The target was a carrier domain-containing protein from an unclassified Streptomyces.

Target sequence: MTCESPVTSALTTVLTEKFEVDPAAVHPDATLESLDLDSLALAELALALQEELGVKVEESEATKHTTVAGLTAALSAKCAAAGAR

Starting nanobody binder, with both chains numbered sequentially: EVQLVESGGRLVRTGGSLRLSCAASGYTSSLGVMGWFRQAPGKEREVVAAILGLSGFAWYADSVKGRFTISRDNAKNTVYLQMNSLKPEDTAVYYCARYAPGGDDYFSAESYAYWGQGTQVTVSS

The two are predicted to dock like this:
Amino acid sequence: MTCESPVTSALTTVLTEKFEVDPAAVHPDATLESLDLDSLALAELALALQEELGVKVEESEATKHTTVAGLTAALSAKCAAAGAR
Amino acid sequence: EVQLVESGGRLVRTGGSLRLSCAASGYTSSLGVMGWFRQAPGKEREVVAAILGLSGFAWYADSVKGRFTISRDNAKNTVYLQMNSLKPEDTAVYYCARYAPGGDDYFSAESYAYWGQGTQVTVSS
Repeated sequence: MTCESPVTSALTTVLTEKFEVDPAAVHPDATLESLDLDSLALAELALALQEELGVKVEESEATKHTTVAGLTAALSAKCAAAGAR
Repeated sequence: EVQLVESGGRLVRTGGSLRLSCAASGYTSSLGVMGWFRQAPGKEREVVAAILGLSGFAWYADSVKGRFTISRDNAKNTVYLQMNSLKPEDTAVYYCARYAPGGDDYFSAESYAYWGQGTQVTVSS
């Protein structure tokens, strides 16, 4: 089962609607730091994604150096595992 | 604390349609991952469908694929199950459930933390 599309949609929606990130800034190479997300915002982002996708989001997966593409790939792998039946 | 209340279960004829609703209370923003399960007499509770929070991406058990549709209205904190082309095999108590974030398996009842009371669906031949 492929989760890339639903994960991309959830991540984009959370970033743009909950954290008010400019949609134009949300591109694959953008680091979370470049989106003006400080350490508190990163913790809140991880919890929001965990709630929306059901997957466990580790602190190491959503750091200031993590890119949008990197986070998408990590969450897609977890989502695929949870839906692999 | 989350409370889930299913409604809409009733007796219908084979080939008929029915829509179940699951109203959630005790939430302020999002239901997250939600599922519909069913339990027929003498059988184990089984997954029917699951739906992600924001994207609305959905999965279905093979036995209902193409006939049932899970959907959600986040503004109303409500999840729906539209059931078409009903068969006697669909007779069961249907349960709405909310996934425990961090769970291992969208299709395992053990990964769901909150459950409704159930609503009976009976499909007559």

All structures and effects on binding described here were inferred by computation, and none was measured.

## Mutant 1

The starting binder, the first running best, received Gly53→Asn + Arg98→Tyr + Ala100→Val. Gly53 had shared a backbone hydrogen bond with target Glu52, Arg98 had formed a salt bridge with target Glu51, and Ala100 had grazed target Gly54.

Predicted binding was severely impaired, and the mutant was discarded. It could not be placed reliably on the target. Losing the charge pair may have contributed, but no change was tested separately.

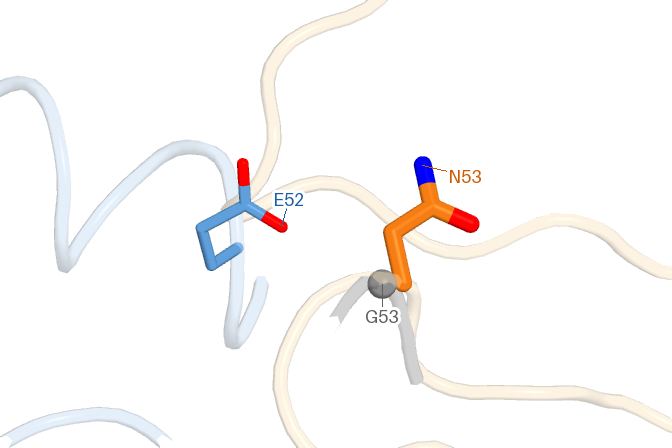
Gly53→Asn overlaid on the earlier pose near target Glu52, with the old residue gray, the new one orange and the target's residues blue. Throughout, dashed lines are the polar contacts of just the one model drawn; the discussion ignores those that don't recur across predictions.

## Mutant 2

Trp59→Ile replaced a CDR2 ring that had rested against target Met1 and Cys79.

The model suggested higher affinity, and this mutant became the running best. Ile59 kept only the Met1 contact, which binder Phe57 now shared. Binder Leu52 lost target Leu53, and binder Phe107 lost target Gly83. The smaller hydrophobe may have let its neighbours settle differently, although the contacts did not clearly explain the gain.

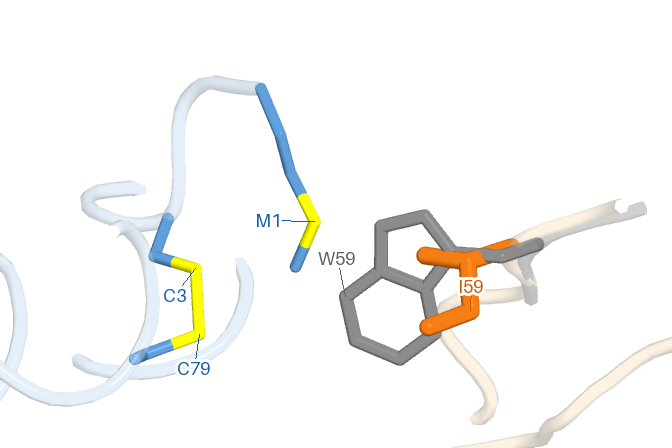
Trp59→Ile beside target Met1, Cys3 and Cys79.

## Mutant 3

Ser30→Arg + Gly53→Arg + Leu54→Tyr altered binder residues that had each hydrogen-bonded to target Glu52. Leu54 had also packed against that residue and the target's helical Ala10 and Thr13.

Against the running best, the combination likely lost heavily on binding. No dependable pose emerged. Although arginine can complement glutamate, three larger side chains may have overcrowded this patch.

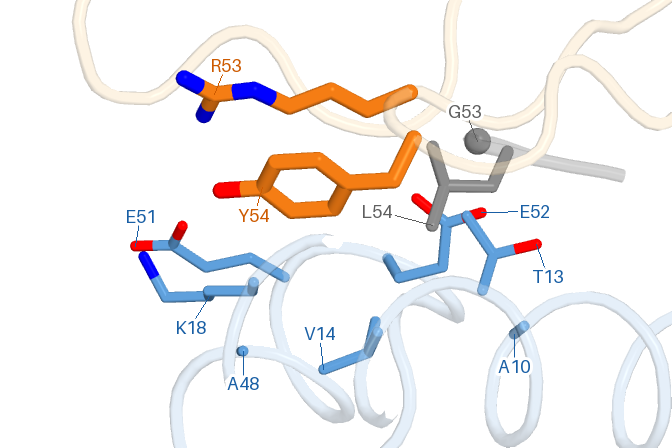
Leu54→Tyr and Gly53→Arg near target Ala10, Thr13, Glu51 and Glu52.

## Mutant 4

The binder next received Ser55→Trp + Pro101→His + Gly103→His. Ser55 had touched target Pro6, Pro101 had lain against target Gln50 and Glu51, and Gly103 had hydrogen-bonded backbone to backbone with target Gly54.

Computed binding was greatly weakened. Trp55 reached target Ser9, Ala10 and Thr13, His101 kept only Gln50, and His103 preserved the backbone bond. Binder Leu52 and Leu54 lost packing against target Pro6 and Glu52, respectively. The added bulk perhaps made new contacts at the expense of the existing fit.

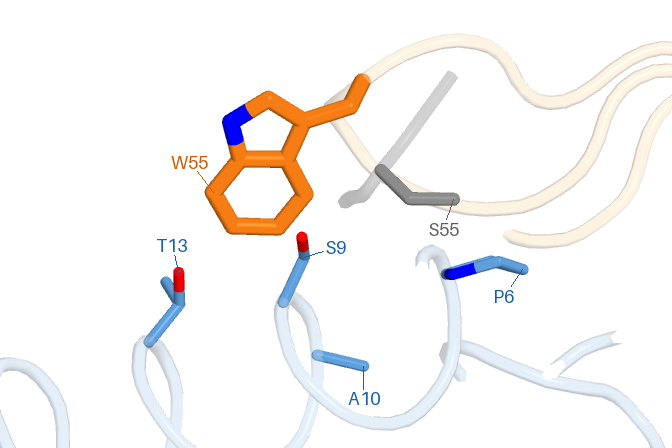
Ser55→Trp with target Pro6, Ser9, Ala10 and Thr13.

## Mutant 5

Asp105→Asn + Phe107→Tyr changed CDR3, where Asp105 had brushed target Ala82 and Arg85, and Phe107 had leaned on Arg85.

The model put affinity lower than before. Tyr107 packed against target Gly83 and Arg85 and hydrogen-bonded to the latter, while Asn105 skimmed target Ala82 and Ala84. Binder Leu52 lost target Pro6. The new bond may not have compensated for removing a negative charge near the arginine.

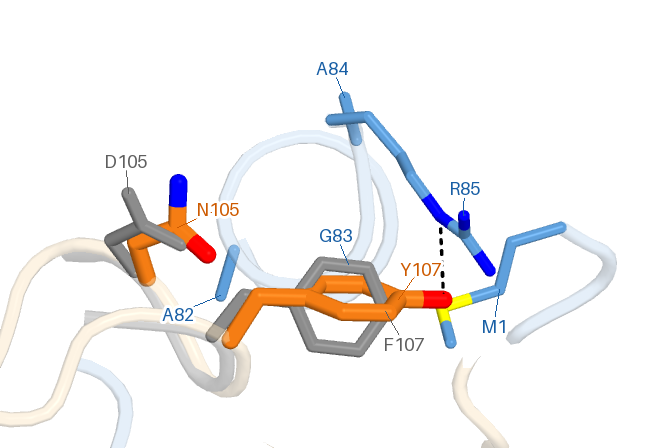
Phe107→Tyr and Asp105→Asn beside target Ala82, Gly83, Ala84 and Arg85.

## Mutant 6

Leu52→Gly + Phe57→Tyr + Asp105→Asn spanned two binder loops. Leu52 and Phe57 had both met target Pro6, with Phe57 also reaching Met1, while Asp105 had lightly touched target Ala82 and Arg85.

This mutant likely bound far less well than the running best, and its position was uncertain. Thinner hydrophobic cover on the proline and the missing charge were both plausible causes.

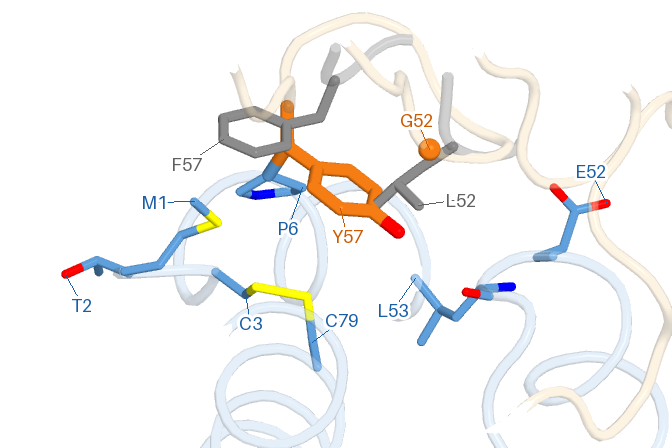
Phe57→Tyr and Leu52→Gly near target Met1, Pro6 and Leu53.

## Mutant 7

Asp105→Asn was then made alone, at a binder position with only marginal contact to target Ala82 and Arg85.

Binding was predicted to be sharply impaired, and no reliable complex resulted. Asparagine is about the size of aspartate but neutral, so attraction to target Arg85 may have mattered even without close packing. An effect on loop shape was also possible.

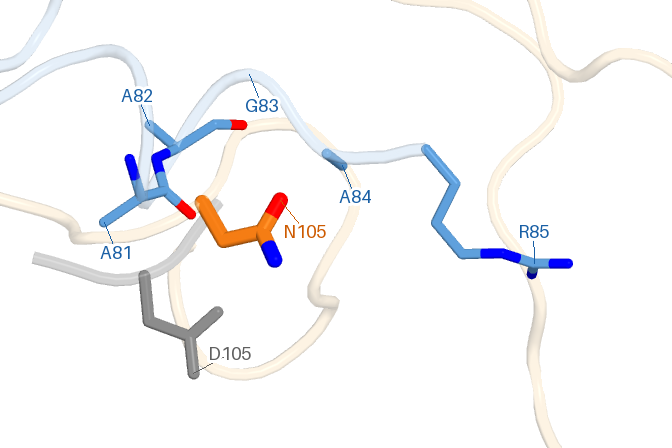
Asp105→Asn alongside target Ala81 through Arg85.

## Mutant 8

Val33→Glu + Tyr106→Phe affected two binder neighbours of target Leu53. Val33 had packed against it, and Tyr106 had hydrogen-bonded to its backbone. Tyr106 had also covered target Cys79, Ala82 and Gly83, sharing a backbone bond with Ala82.

Modelled affinity fell far below that of the running best, with no trustworthy pose. Either placing a charge beside leucine or deleting the tyrosine hydroxyl could have been responsible.

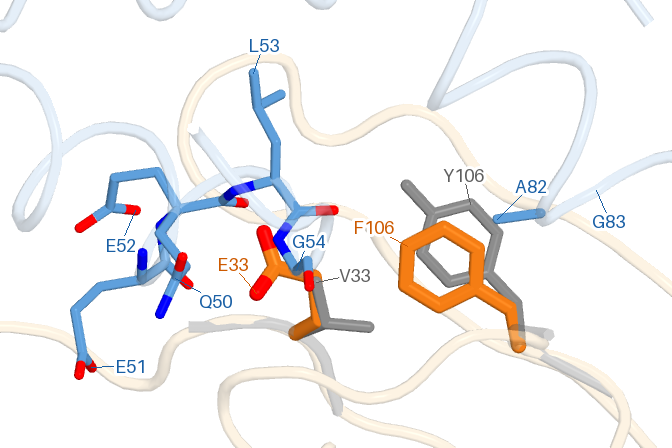
Tyr106→Phe and Val33→Glu overlaid on the earlier pose near target Leu53, Ala82 and Gly83.

## Mutant 9

Ala100→Ser + Asp104→Val + Tyr106→Val all lay in CDR3. Ala100 had grazed target Gly54, and Asp104 target Ala81 and Ala82. Tyr106 had bridged target Leu53 and the helix bearing Cys79, Ala82 and Gly83.

Against the running best, these changes likely lost by a wide margin. The binding geometry was unresolved. Valine has neither the reach nor the hydroxyl to make that bridge, a plausible cost that was not isolated.

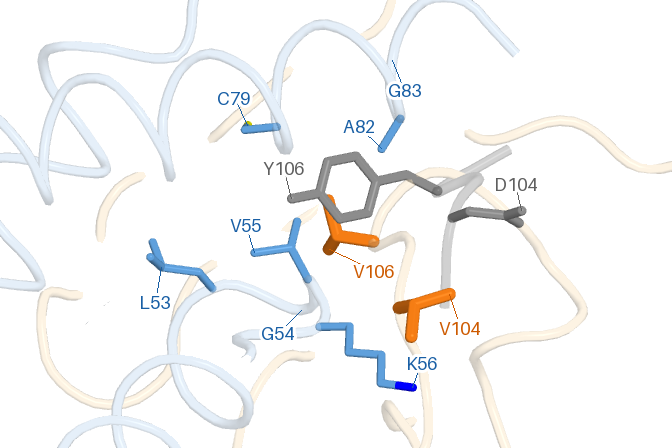
Tyr106→Val and Asp104→Val with target Leu53, Gly54, Cys79 and Ala82.

## Mutant 10

Gly53→His + Leu54→Lys + Asp105→Ile followed. Binder Gly53 and Leu54 had made backbone hydrogen bonds to target Glu52, Leu54 had also nestled against target Ala10 and Thr13, and Asp105 had skirted target Ala82 and Arg85.

Expected binding was badly impaired, and no pose could be trusted. The mutant put a charge into a packing site and removed one near an arginine, either of which may have been unfavorable.

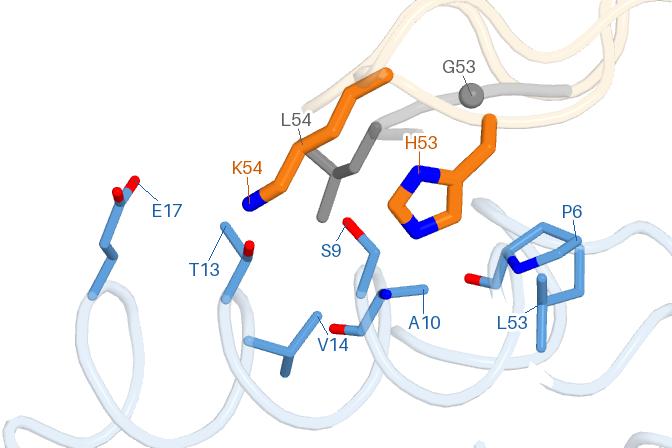
Leu54→Lys and Gly53→His overlaid on the earlier pose near target Ala10, Thr13 and Leu53.

## Mutant 11

Phe107→Asp replaced the binder ring that had rested on target Arg85.

The model suggested much lower affinity and offered no convincing placement. An acid might seem a natural partner for arginine, but this position apparently needed the broad packing surface of a ring more than an opposite charge.

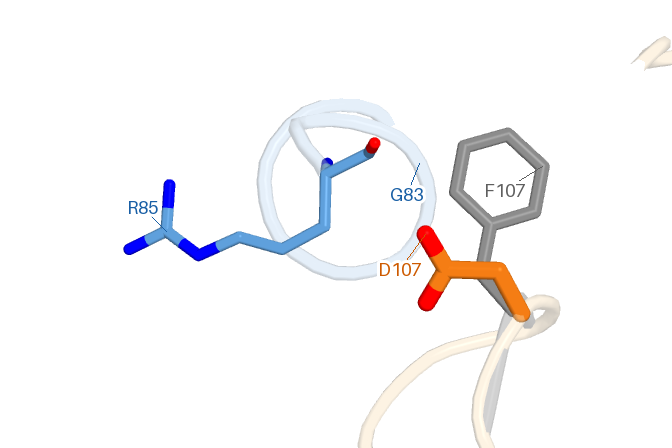
Phe107→Asp overlaid on the earlier pose beside target Gly83 and Arg85.

## Mutant 12

The binder received Gly53→Leu + Tyr99→Lys + Pro101→Arg. Gly53 had bonded to the backbone of target Glu52, Tyr99 had covered target Gly54, and Pro101 had met target Gln50 and Glu51.

The mutant likely trailed the running best by far on binding. Its contacts could not be assigned. Long, flexible cations may have been poor substitutes for the two CDR3 rings, though individual effects were unknown.

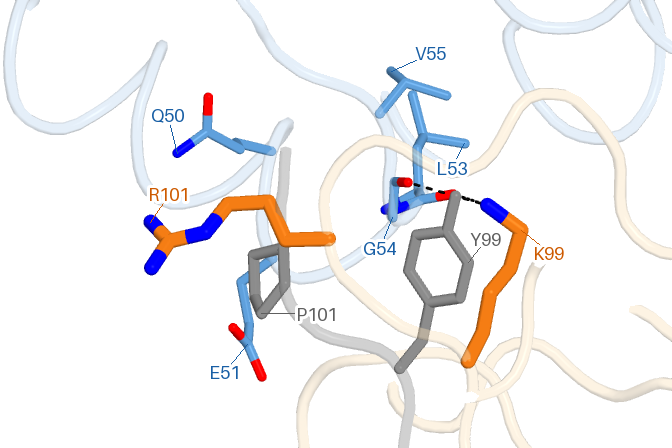
Pro101→Arg and Tyr99→Lys near target Gln50, Glu51 and Gly54.

## Mutant 13

Gly53→Leu + Ser55→Thr enlarged two CDR2 residues. Gly53 had shared its backbone bond with target Glu52, and Ser55 had touched target Pro6.

Predicted binding improved, and both changes joined Ile59 in the running best. Thr55 packed against target Pro6 and Ala10, whereas binder Leu53 had no persistent target contact. In CDR1, the backbones of Leu31 and Gly32 now hydrogen-bonded to target Glu52, and Ser30 switched from Glu52 to Glu51. Binder Val33 lost its packing on target Leu53, as did binder Leu52 on target Pro6. The gain may have come from threonine's extra methyl group, the rearranged bonds, or both.

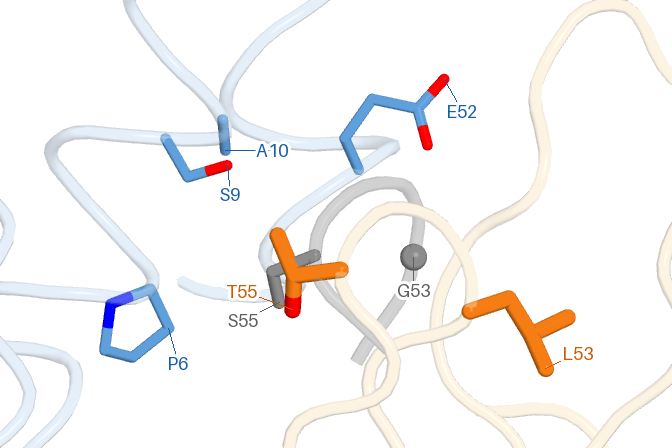
Ser55→Thr and Gly53→Leu with target Pro6, Ser9, Ala10 and Glu52.

## Mutant 14

Leu31→Lys + Asp105→Glu replaced a binder leucine whose backbone had bonded to target Glu52 and an aspartate at the fringe of target Ala82 and Arg85.

The model left affinity far lower than before, without a credible pose. Glutamate kept the charge, so its extra length, the new lysine, or both presumably disturbed the fit.

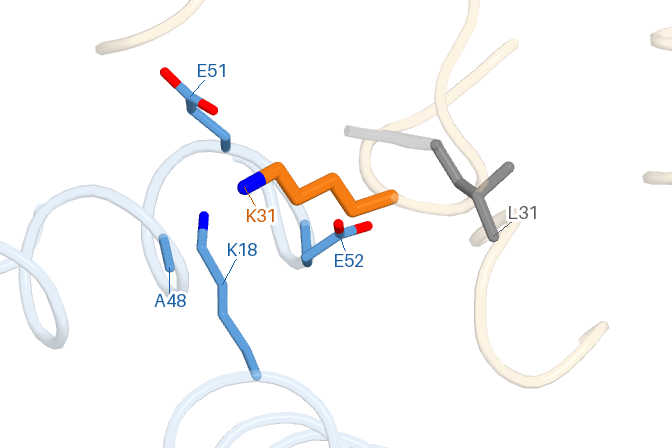
Leu31→Lys overlaid on the earlier pose near target Lys18, Glu51 and Glu52.

## Mutant 15

Phe107→Tyr alone added a hydroxyl to the binder ring lying against target Arg85.

Against the running best, this change likely lost substantially on binding. Tyr107 packed along target Gly83, Ala84 and Arg85 and hydrogen-bonded to the Gly83 backbone, but binder Leu31 lost its bond to target Glu52. A local gain may have shifted the binder elsewhere, although the contacts hardly explained so large a decline.

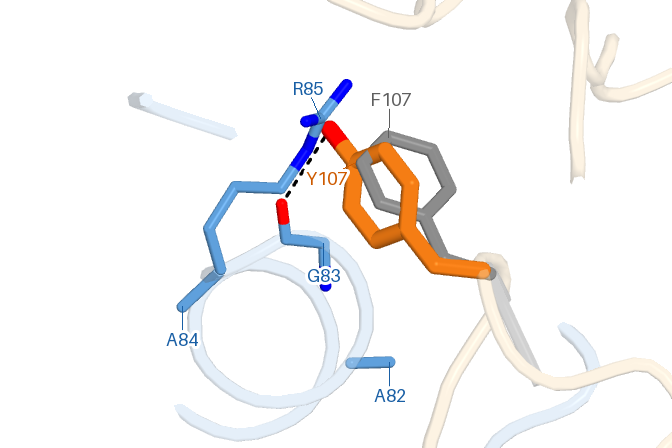
Phe107→Tyr beside target Ala82, Gly83, Ala84 and Arg85.

## Mutant 16

Val33→Ala + Thr55→Ser + Ile59→Trp shortened one binder residue and restored two original ones. Val33 had grazed target Glu52, Leu53 and Gly54, Thr55 had packed against target Pro6 and Ala10, and Ile59 had by now only brushed target Met1 and Gly83.

Computed binding was strongly impaired, leaving the pose in doubt. Removing threonine's methyl group may have loosened the helix contact, but the other changes could also have mattered.

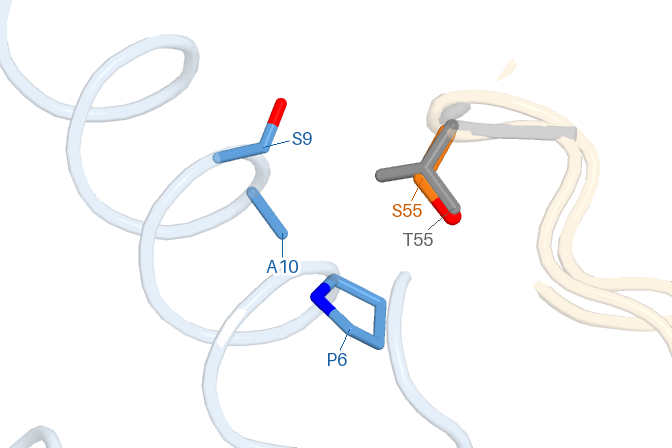
Thr55→Ser overlaid on the earlier pose beside target Pro6, Ser9 and Ala10.

## Mutant 17

Asp105→Asn was repeated on the newer running best, whose aspartate still made only glancing contact with target Ala82 and Arg85.

The model again suggested much weaker affinity and gave no secure placement. The same result in two backgrounds strengthened the inference that this carboxylate mattered more than its sparse contacts implied.

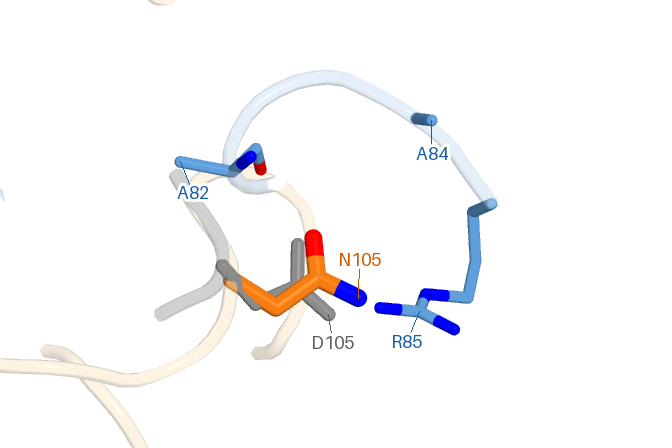
Asp105→Asn near target Ala82, Ala84 and Arg85.

## Mutant 18

Thr55→Leu + Asp104→Ile made the binder more hydrophobic. Thr55 had sat against target Pro6 and Ala10, while Asp104 had scarcely reached target Ala81 and Ala82.

The pair likely fell far short of the running best on binding, and no clear pose was found. Leucine may have been too bulky beside the helix, or isoleucine may have distorted CDR3.

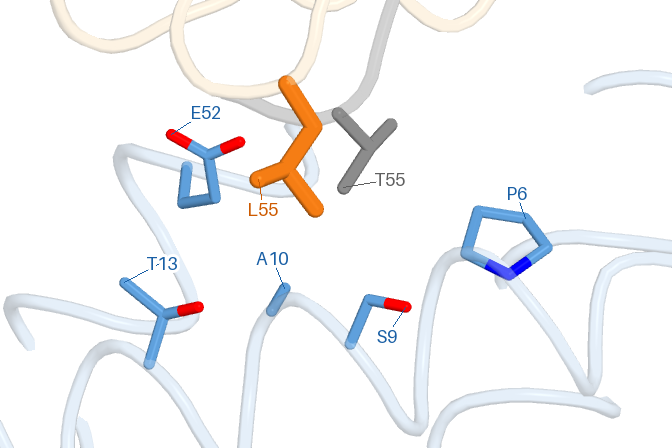
Thr55→Leu with target Pro6, Ser9, Ala10 and Thr13.

## Mutant 19

The binder received Ile59→Trp + Tyr99→Leu + Phe107→Tyr. Ile59 had lightly touched target Met1 and Gly83, Tyr99 had lain on target Gly54, and Phe107 on target Arg85.

Binding was predicted to improve, and all three changes were kept. Trp59 packed against target Cys79 and Gly83, Leu99 retained Gly54, and Tyr107 met Gly83 and Arg85. Binder Asp104 gained hydrogen bonds to the backbones of target Gly54 and Lys56, and binder Leu52 regained target Leu53. Binder Ser30 lost its bond to target Glu51, while Leu54 and Pro101 lost packing on target Glu52 and Gln50, respectively.

Trp59 and Tyr107 had each been the poorer choice in earlier single comparisons, so context evidently mattered. The smaller Leu99 may have let CDR3 settle closer, or the two rings may have fitted better together, but no change could be credited alone.

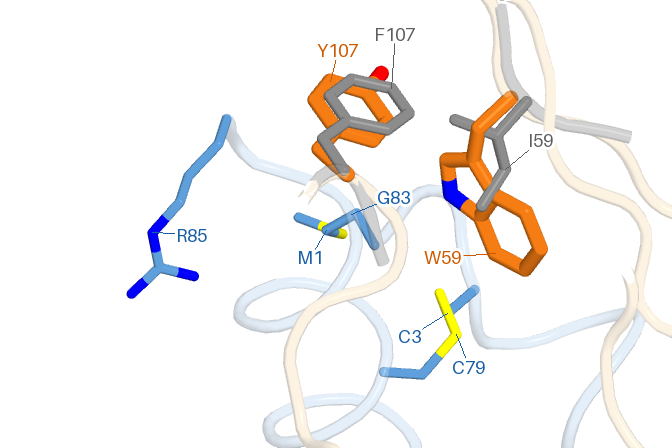
Phe107→Tyr and Ile59→Trp near target Cys79, Gly83 and Arg85.

## What the predictions favored

Mutant 19 was the best design overall, with predicted binding far better than at the start. Its net changes were Gly53→Leu + Ser55→Thr + Tyr99→Leu + Phe107→Tyr.

Final sequence: EVQLVESGGRLVRTGGSLRLSCAASGYTSSLGVMGWFRQAPGKEREVVAAILLLTGFAWYADSVKGRFTISRDNAKNTVYLQMNSLKPEDTAVYYCARLAPGGDDYYSAESYAYWGQGTQVTVSS

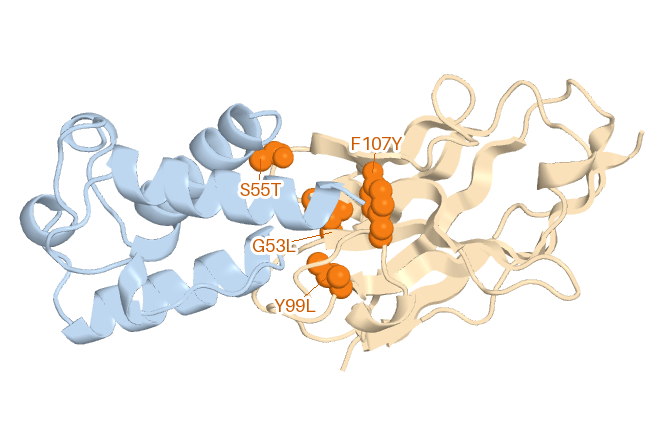
The final complex, with the target pale blue, the binder pale orange and side chains that differ from the start as orange spheres.

The predictions favored hydrogen bonds along the target's Glu52 to Lys56 stretch, many involving backbone atoms. Binder Leu31 and Gly32 engaged target Glu52, binder Gly103 and Asp104 paired with target Gly54, and binder Tyr106 linked target Leu53 to Ala82, a role suited to a ring bearing a hydroxyl. The binder's nonpolar Leu52, Leu99 and Pro101 packed along the same stretch.

Against target Pro6, Ala10 and Thr13, the favored binder offered hydrophobic Leu54 and Phe57 and a compact Thr55. Near the target's C-terminus, it kept Asp105, which finally formed a salt bridge with target Arg85, and an aromatic residue at position 107. The choice of phenylalanine or tyrosine there, like that of isoleucine or tryptophan at 59, depended on the rest of the binder.

The clearest things to avoid were neutralizing binder Asp105 and replacing the ring at 107 with an acid. More tentatively, because the changes came in combinations, the predictions disfavored bulk at binder position 55, replacement of Tyr106, and new charges at positions 31, 33, 54, 99 and 101.